The surface covered by the binder on the bacterial transcription elongation factor GreA/GreB consisted of strands bearing aromatic and aliphatic side chains, bordered by loops containing proline, glycine and acidic residues. The binder was a nanobody (VHH), and both chains were numbered sequentially rather than by an antibody scheme. All structures were computed models, and every binding outcome was a prediction from them, not a measurement.

Target: MSIKPKIMISSLDAERLEILLETLSQNAFPGRDDLEAELARAEVVDPEEIPPTVVTMNSTVRFRVESSAEEFCLTLVYPKDVDTSGEKISILAPVGSALLGLAQGDEIEWPKPGGGVLRVRIVEVTYQPERSGEYYR

Starting nanobody: QVQLQESGGGLVQAGGSLRLSCAASGSISGPSTLGWYRQAPGKQRELVAVILLGVTEYADSVKGRFTISRDNAKNTVYLQMDSLRPEDTAVYYCNALLYDEPNWEYWGQGTQVTVSS

A model of the two together, with the target as the first chain:
């Protein structure tokens, strides 16, 4: 029987995400059950133990589109921090939930209008709060 | 809540050019993919071009002739259509996918492009 790998998250992120989910209604977003399930089985470690290549809350990630080799960057954020730059994606968005705990080299499918996907790969975690000691952000 | 408004369609001779515009009204928070689809009579709607954070993708039938671009300050996407052919005749629809919203896909009403031989 194959088992999906557990994600690794910091104890700070785990605590903040638990509080966030407690403040939301049961159907506040479509991926709630999936995110809760991922968090429930996650490996929780101290922030200073998170590998620098792992996507954490407030990490900035550089992606490469497999078909074109073009690249783009996004920052994974809490809902309060989303803005009009277009460069910050909420943890509550399906793609945002899917990013947490991924690492350099991992692939993700990025939805397109009309039901197709872009296949993208994480090339680099260009900023991680844990590596810089900026846990509040 | 986003509303999409296309403009720039019309009648043009084969070999000519048109530039379509689509303005997204309302507040857009977070990342979005904007794009163009088209539908000729009796055919299925097909992808023309999409743009996400500078990354573009085109249908094979329009590569080298059409260019998608985006003005983030105006939340406006453009489709420059050069070397038009009669088979490009269709209604062109603007589309937006807003990743932070539960009802995340929005379509414009469409603008007619007619290419005469």
């Amino acid at each position: 029987m194959s088992i999906k790998p557990k994600i690794m998250i910091s104890s700070l992120d785990a605590e903040r995400l638990e509080i966030l989910l407690e403040t939301l209604s049961q159907n506040a977003f479509p991926g709630r059950d999936d995110l809760e399930a991922e968090l429930a089985r996650a490996e929780v470690v101290d922030p200073e133990e998170i590998p620098p290549t792992v996507v954490t809350m407030n990490s900035t990630v550089r992606f490469r589109v497999e078909s074109s080799a073009e690249e783009f960057c996004l920052t994974l954020v809490y809902p309060k921090d989303v803005d009009t730059s277009g460069e910050k994606i909420s943890i509550l968005a399906p793609v945002g939930s899917a990013l947490l705990g991924l690492a350099q080299g991992d692939e993700i499918e990025w939805p397109k209008p009309g039901g197709g996907v872009l296949r993208v790969r994480i090339v680099e975690v260009t900023y991680q709060p844990e590596r810089s000691g900026e846990y509040y952000r | 809540q986003v509303q999409l408004q296309e403009s720039g369609g019309g009648l043009v001779q084969a070999g000519g050019s048109l530039r379509l515009s689509c303005a997204a009204s309302g507040s857009i928070s977070g990342p979005s993919t904007l794009g163009w689809y088209r539908q000729a009579p009796g055919k299925q709607r097909e992808l023309v071009a999409v743009i996400l954070l500078g990354v573009t993708e085109y249908a094979d039938s329009v590569k080298g002739r059409f260019t998608i671009s985006r003005d983030n300050a105006k939340n406006t996407v453009y489709l420059q259509m050069d070397s038009l052919r009669p088979e490009d005749t269709a209604v062109y629809y603007c589309n937006a996918l807003l990743y932070d919203e539960p009802n995340w896909e929005y379509w414009g009403q469409g603008t007619q492009v007619t290419v005469s031989s």

In the starting model, the binder's CDR1 reached target Asp83, Leu74 and Ile89, while CDR2 lay across target Val65, Glu70, Phe72, Leu74 and Trp110. CDR3 and framework Tyr37 met the target segment from Trp110 to Gly114. Each mutant was compared with the parent sequence, meaning the best design up to that point.

L53F lowered predicted affinity. In CDR2, Leu53 had rested against target Phe72 and Leu74, whereas phenylalanine kept only Phe72. The binder also lost the hydrogen bonds from Gly30 to target Asp83 and from Thr56 to target Glu70, suggesting that the rigid ring displaced neighbouring parts of the loops.

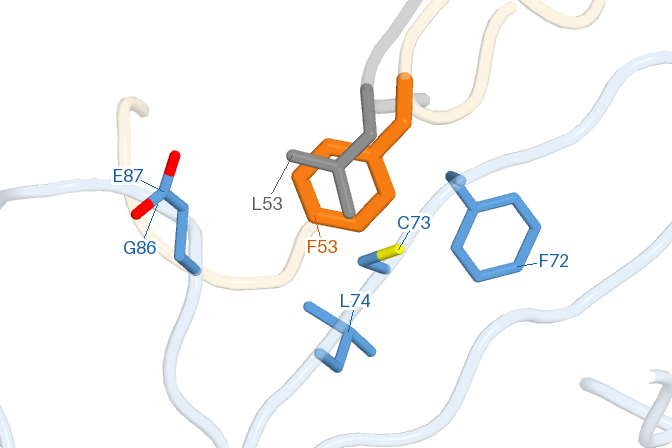
L53F beside target Phe72 and Leu74, with the old side chain in gray, the new one in orange and target residues in blue. Here and below, any dashes link polar atoms that lie close in one sampled model; the description keeps to bonds found in a majority of the models.

G30N+N95S+L97R had a negative predicted effect. The backbone hydrogen bond between CDR1 Gly30 and target Asp83 disappeared. In CDR3, Asn95 had touched target Pro113 and Leu97 had covered Pro111 to Pro113, but neither replacement held a stable contact. The binder shifted, and its Tyr37 also left Pro113. No single change could be blamed.

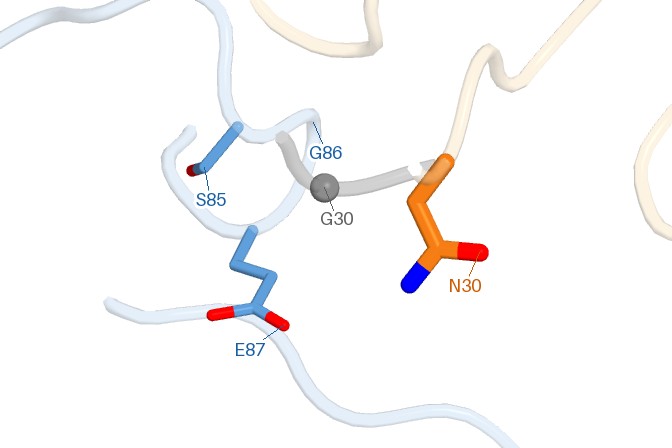
G30N near target Ser85, Gly86 and Glu87, with the parent superimposed on the mutant's pose.

G30H was predicted to destabilize the complex strongly. Histidine only grazed target Gly86, the bond to Asp83 was lost, and the shifted binder no longer held Pro31 against target Ile89. Glycine takes little room and permits unusual backbone angles, either of which may have allowed the close approach to this loop.

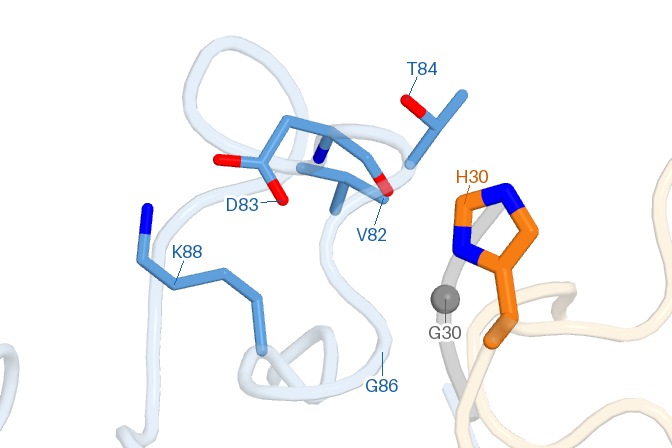
G30H with target Val82, Asp83, Thr84 and Gly86.

With L52W, the modelled interface deteriorated sharply. CDR2 Leu52 had leaned on target Trp110, but the mutant could not be placed reliably, so its contacts were unknown. The indole was plausibly too large for this space.

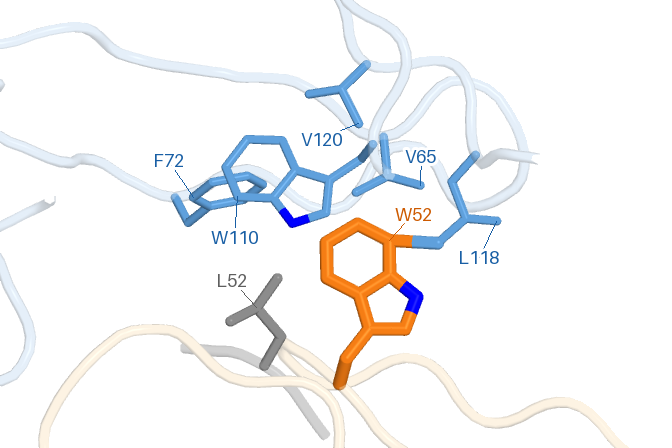
L52W among target Val65, Phe72, Trp110 and Leu118.

Predicted affinity was lower for P31T+N95Y+W104L. CDR1 Pro31 had touched target Leu74 and Ile89, and threonine retained only Leu74. Binder Tyr95 still met target Pro113, while position 104 had no consistent contact before or after. The pose moved and binder Tyr37 lost Pro113, possibly through crowding by the new tyrosine, although the changes were not separated.

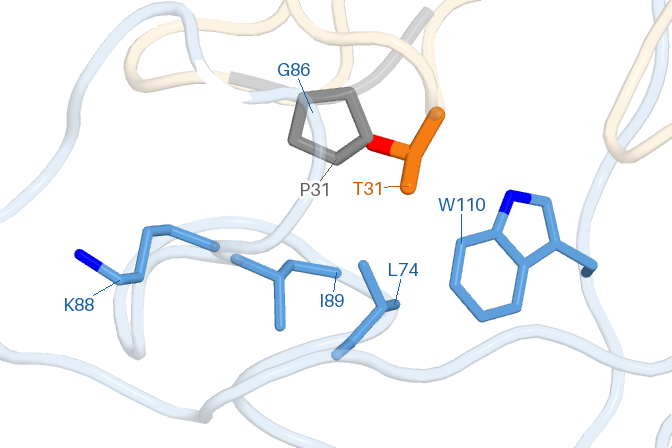
P31T near target Leu74, Lys88 and Ile89.

T33V+G54Y+D100P had a strongly negative predicted effect. Val33 in CDR1 preserved the contact with target Pro113, Tyr54 in CDR2 remained marginal to target Glu70, and Pro100 in CDR3 gave up a faint contact with target Ser90 and Ala93. The binder moved, breaking hydrogen bonds from its Gly30 to Asp83 and its Tyr99 to Trp110. Replacing a glycine and adding a proline may have reshaped the loops.

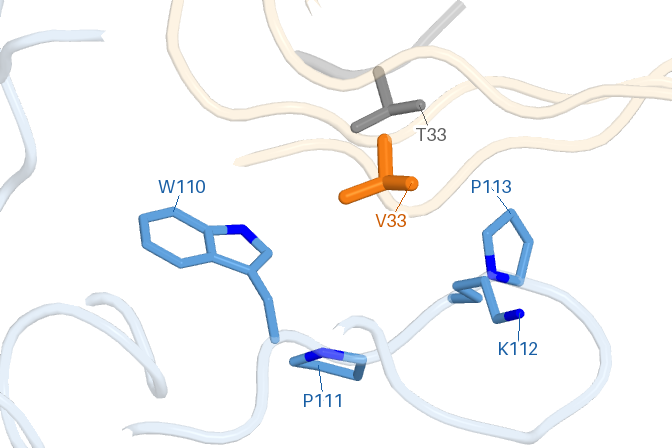
T33V beside target Trp110 to Pro113.

L53H gave much lower predicted affinity. The parent's leucine had covered target Phe72 and Leu74, whereas no dependable binding arrangement emerged for histidine. A short, polar ring was presumably a poor match for that nonpolar pair.

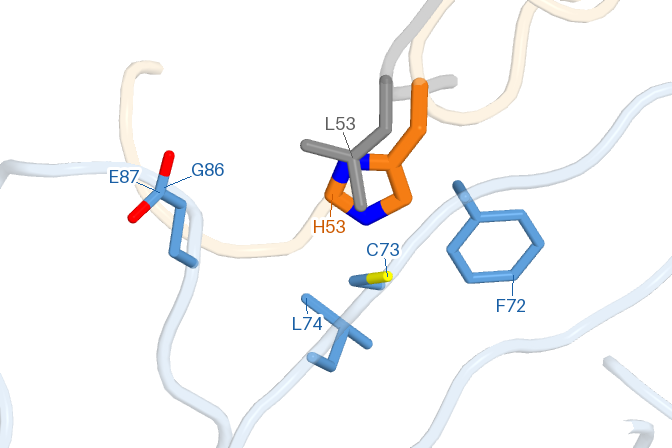
L53H near target Phe72, Leu74 and Glu87.

S29D was predicted to destabilize the complex severely. CDR1 Ser29 had only brushed target Val82 and Asp83, yet the mutant's position on the target became uncertain. Repulsion between the new carboxylate and Asp83 was a possible cause.

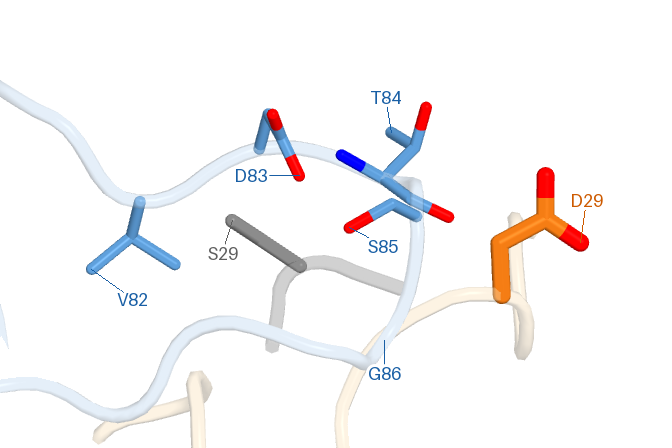
S29D near target Val82 and Asp83, with the mutant superimposed on the parent's pose.

With N95L, the modelled interface improved. Like asparagine, leucine at this CDR3 position lay against target Pro113, but a hydrocarbon side chain probably suited the proline ring better than an amide. Binder Tyr37 moved its packing from Pro113 to Gly114 and gained a hydrogen bond to the Gly114 backbone. This mutant became the parent sequence.

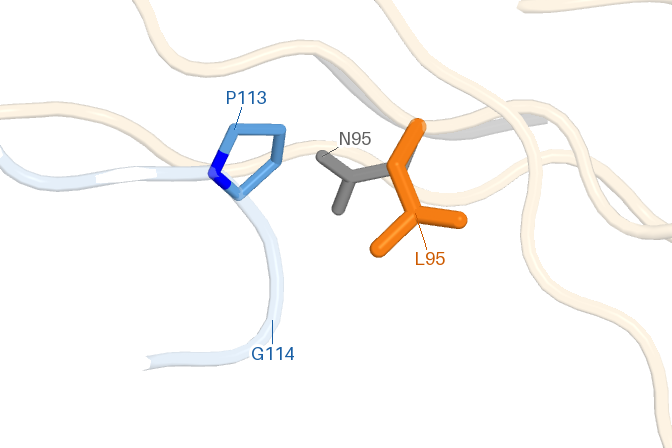
N95L beside target Pro113 and Gly114.

The predicted effect of P102Y was negative. CDR3 Pro102 had sat against target Pro30, whereas tyrosine found no lasting partner and the binder adopted a different pose. Losing proline's backbone restraint may have contributed in this sequence context.

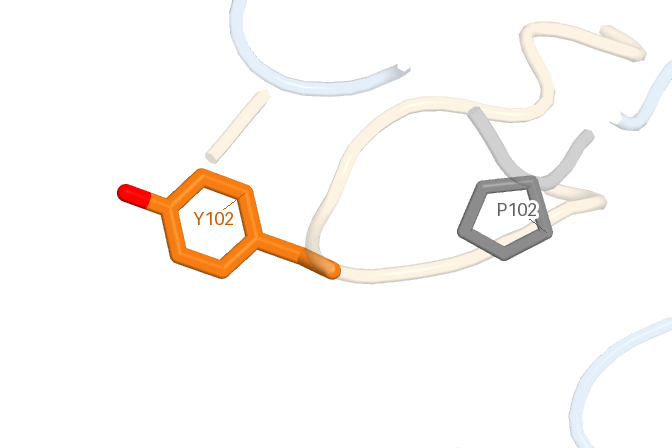
P102Y with the parent superimposed on the mutant's pose and no target residue close enough to draw.

L53R+L95I+P102Y raised predicted affinity. Binder Arg53 kept the leucine's contacts with target Phe72 and Leu74, added a hydrogen bond to the Gly86 backbone and formed a salt bridge with Glu87. Arginine's aliphatic stem could apparently cover the nonpolar patch while its charged tip reached the loop beyond. Binder Ile95 stayed on target Pro113, and Tyr102 now lay against target Pro30 and hydrogen-bonded to the Ala28 backbone. Since P102Y alone had been unfavourable, its effect may have depended on the accompanying changes, and individual credit could not be assigned. All three were carried into the new parent sequence.

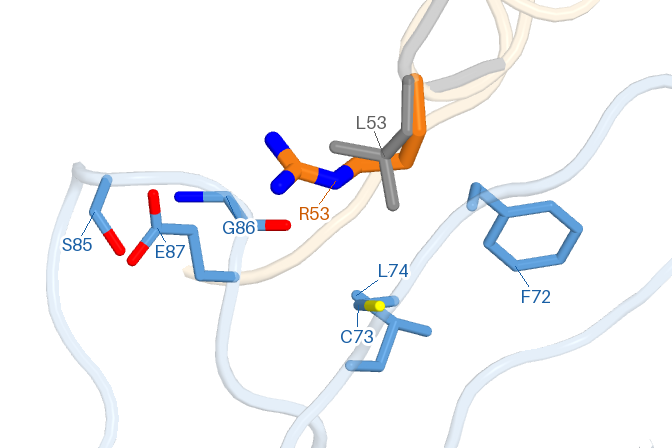
L53R with target Phe72, Leu74, Gly86 and Glu87.

For G30R+P31T+E105Q, the modelled interface deteriorated greatly. Binder Arg30 lacked glycine's bond to target Asp83, and Thr31 exchanged target Ile89 for Gly86. Binder Arg53 also lost packing against Leu74, Gly86 and Glu87. In CDR3, Gln105 preserved the glutamate's contacts with target Pro113 and Gly114, making the CDR1 changes the likelier cause.

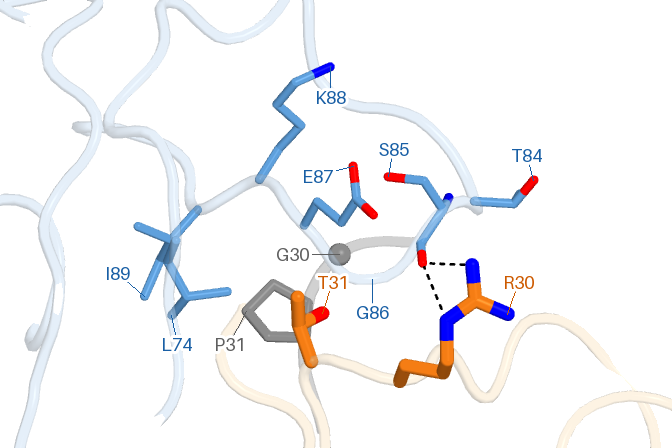
P31T and G30R near target Leu74, Ser85, Gly86 and Ile89.

L52F was predicted to destabilize the complex. Phenylalanine touched target Phe72 and Trp110, as leucine did in this parent, but neighbouring binder Arg53 lost Leu74 and its hydrogen bond to Gly86. Together with L52W, this suggested limited room for an aromatic ring.

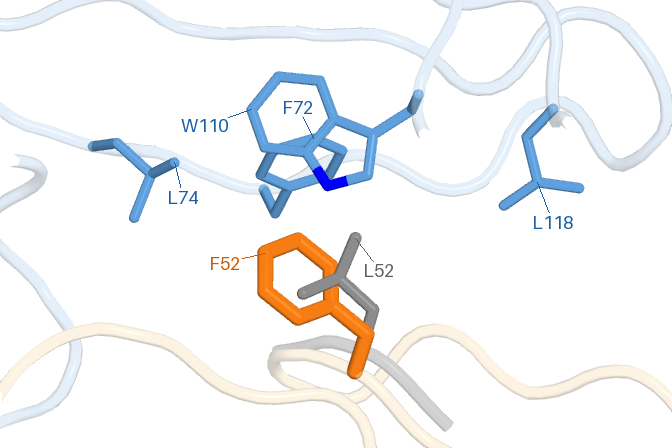
L52F beside target Phe72 and Trp110.

T33I left predicted affinity essentially unchanged. Both side chains met target Pro113. Binder Val50 lost that proline, while binder Glu57 gained a hydrogen bond to target Ser67. The threonine hydroxyl thus seemed dispensable, but the parent sequence was retained.

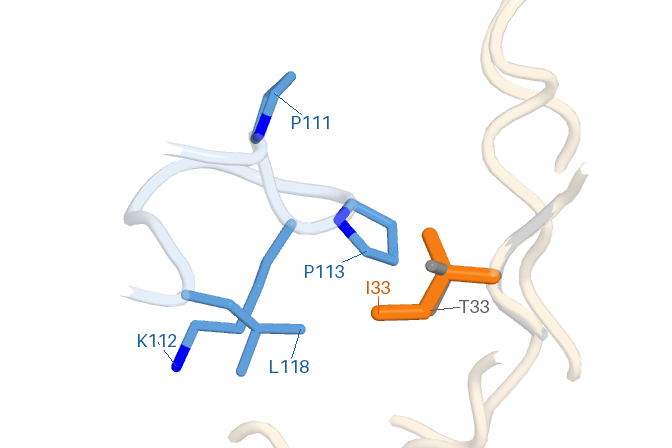
T33I near target Pro111, Lys112 and Pro113.

L52K had a large negative predicted effect. Leucine had nestled against target Phe72 and Trp110, whereas the lysine mutant yielded no trustworthy pose. Placing a charge in this hydrophobic site was probably costly.

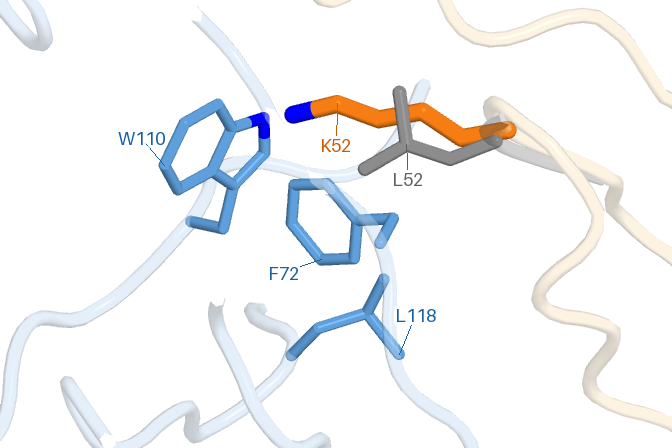
L52K near target Phe72, Trp110 and Leu118, with the mutant superimposed on the parent's pose.

The CDR3 changes L97G+E101N+Y102W lowered predicted affinity. Gly97 lost nearly all of the leucine's contact with target Pro111 to Pro113, and Asn101 gave up target Phe29 and Leu92. Trp102 spread over target Phe29 to Gly31, Ala93 and Pro94, and hydrogen-bonded to the backbone of Leu92 instead of Ala28. This broader contact apparently did not offset the losses, although the tryptophan was never tested alone.

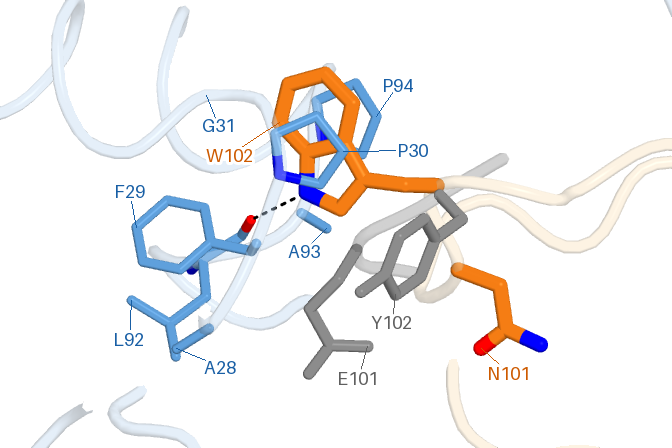
Y102W and E101N with target Phe29, Pro30, Leu92 and Pro94.

With S29L+Y99L+Y102S, the modelled interface deteriorated substantially. Binder Leu29 gained packing against target Asp83. In CDR3, Leu99 still touched target Trp110 and Pro111 but lacked tyrosine's hydrogen bond to the Pro111 backbone, and Ser102 lost target Ala28 and Pro30. Removal of the tyrosines was a plausible cause, but their contributions were unresolved.

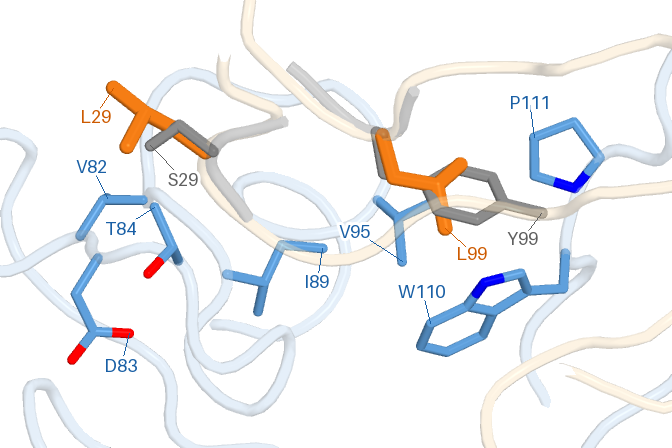
Y99L and S29L with target Asp83, Trp110 and Pro111.

The best design overall carried L53R+N95I+P102Y relative to the start. Its predicted affinity was much higher than that of the starting nanobody, and its interface was modelled with confidence.

Final nanobody: QVQLQESGGGLVQAGGSLRLSCAASGSISGPSTLGWYRQAPGKQRELVAVILRGVTEYADSVKGRFTISRDNAKNTVYLQMDSLRPEDTAVYYCIALLYDEYNWEYWGQGTQVTVSS

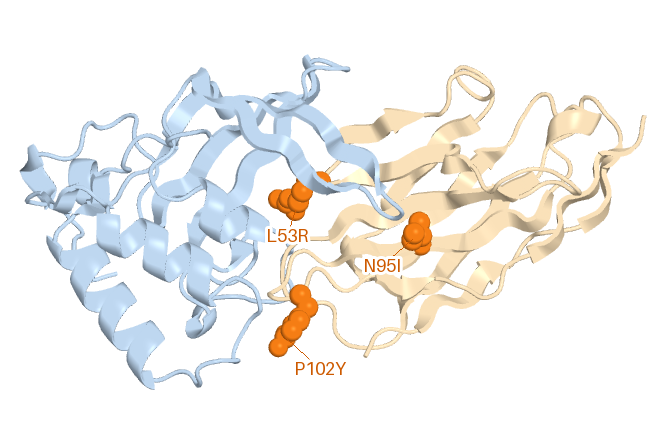
The whole final complex, with the target in pale blue, the binder in pale orange and side chains differing from the start as orange spheres.

The predictions favoured a binder that enclosed target Pro113 and its neighbours, with an aliphatic residue at position 95 (leucine or isoleucine) alongside Leu97, Tyr37 and Tyr99, the tyrosines supplying hydrogen bonds to the target backbone. Position 33 accepted threonine or isoleucine. Against target Phe72 and Trp110, they favoured leucine at binder position 52. The best design paired this with Arg53, spanning the nonpolar patch and target Glu87, and with Tyr102 on target Pro30, although these were supported only in combination. Binder Gly30 and Pro31 held CDR1 against target Asp83, Leu74 and Ile89, while Val55 and the salt bridge from Glu57 to target Lys112 were retained without being tested. The predictions disfavoured aromatic residues or lysine at binder position 52, phenylalanine or histidine at 53, aspartate at 29 and added bulk at 30, and every combination that removed Leu97 or Tyr99 also had lower predicted affinity.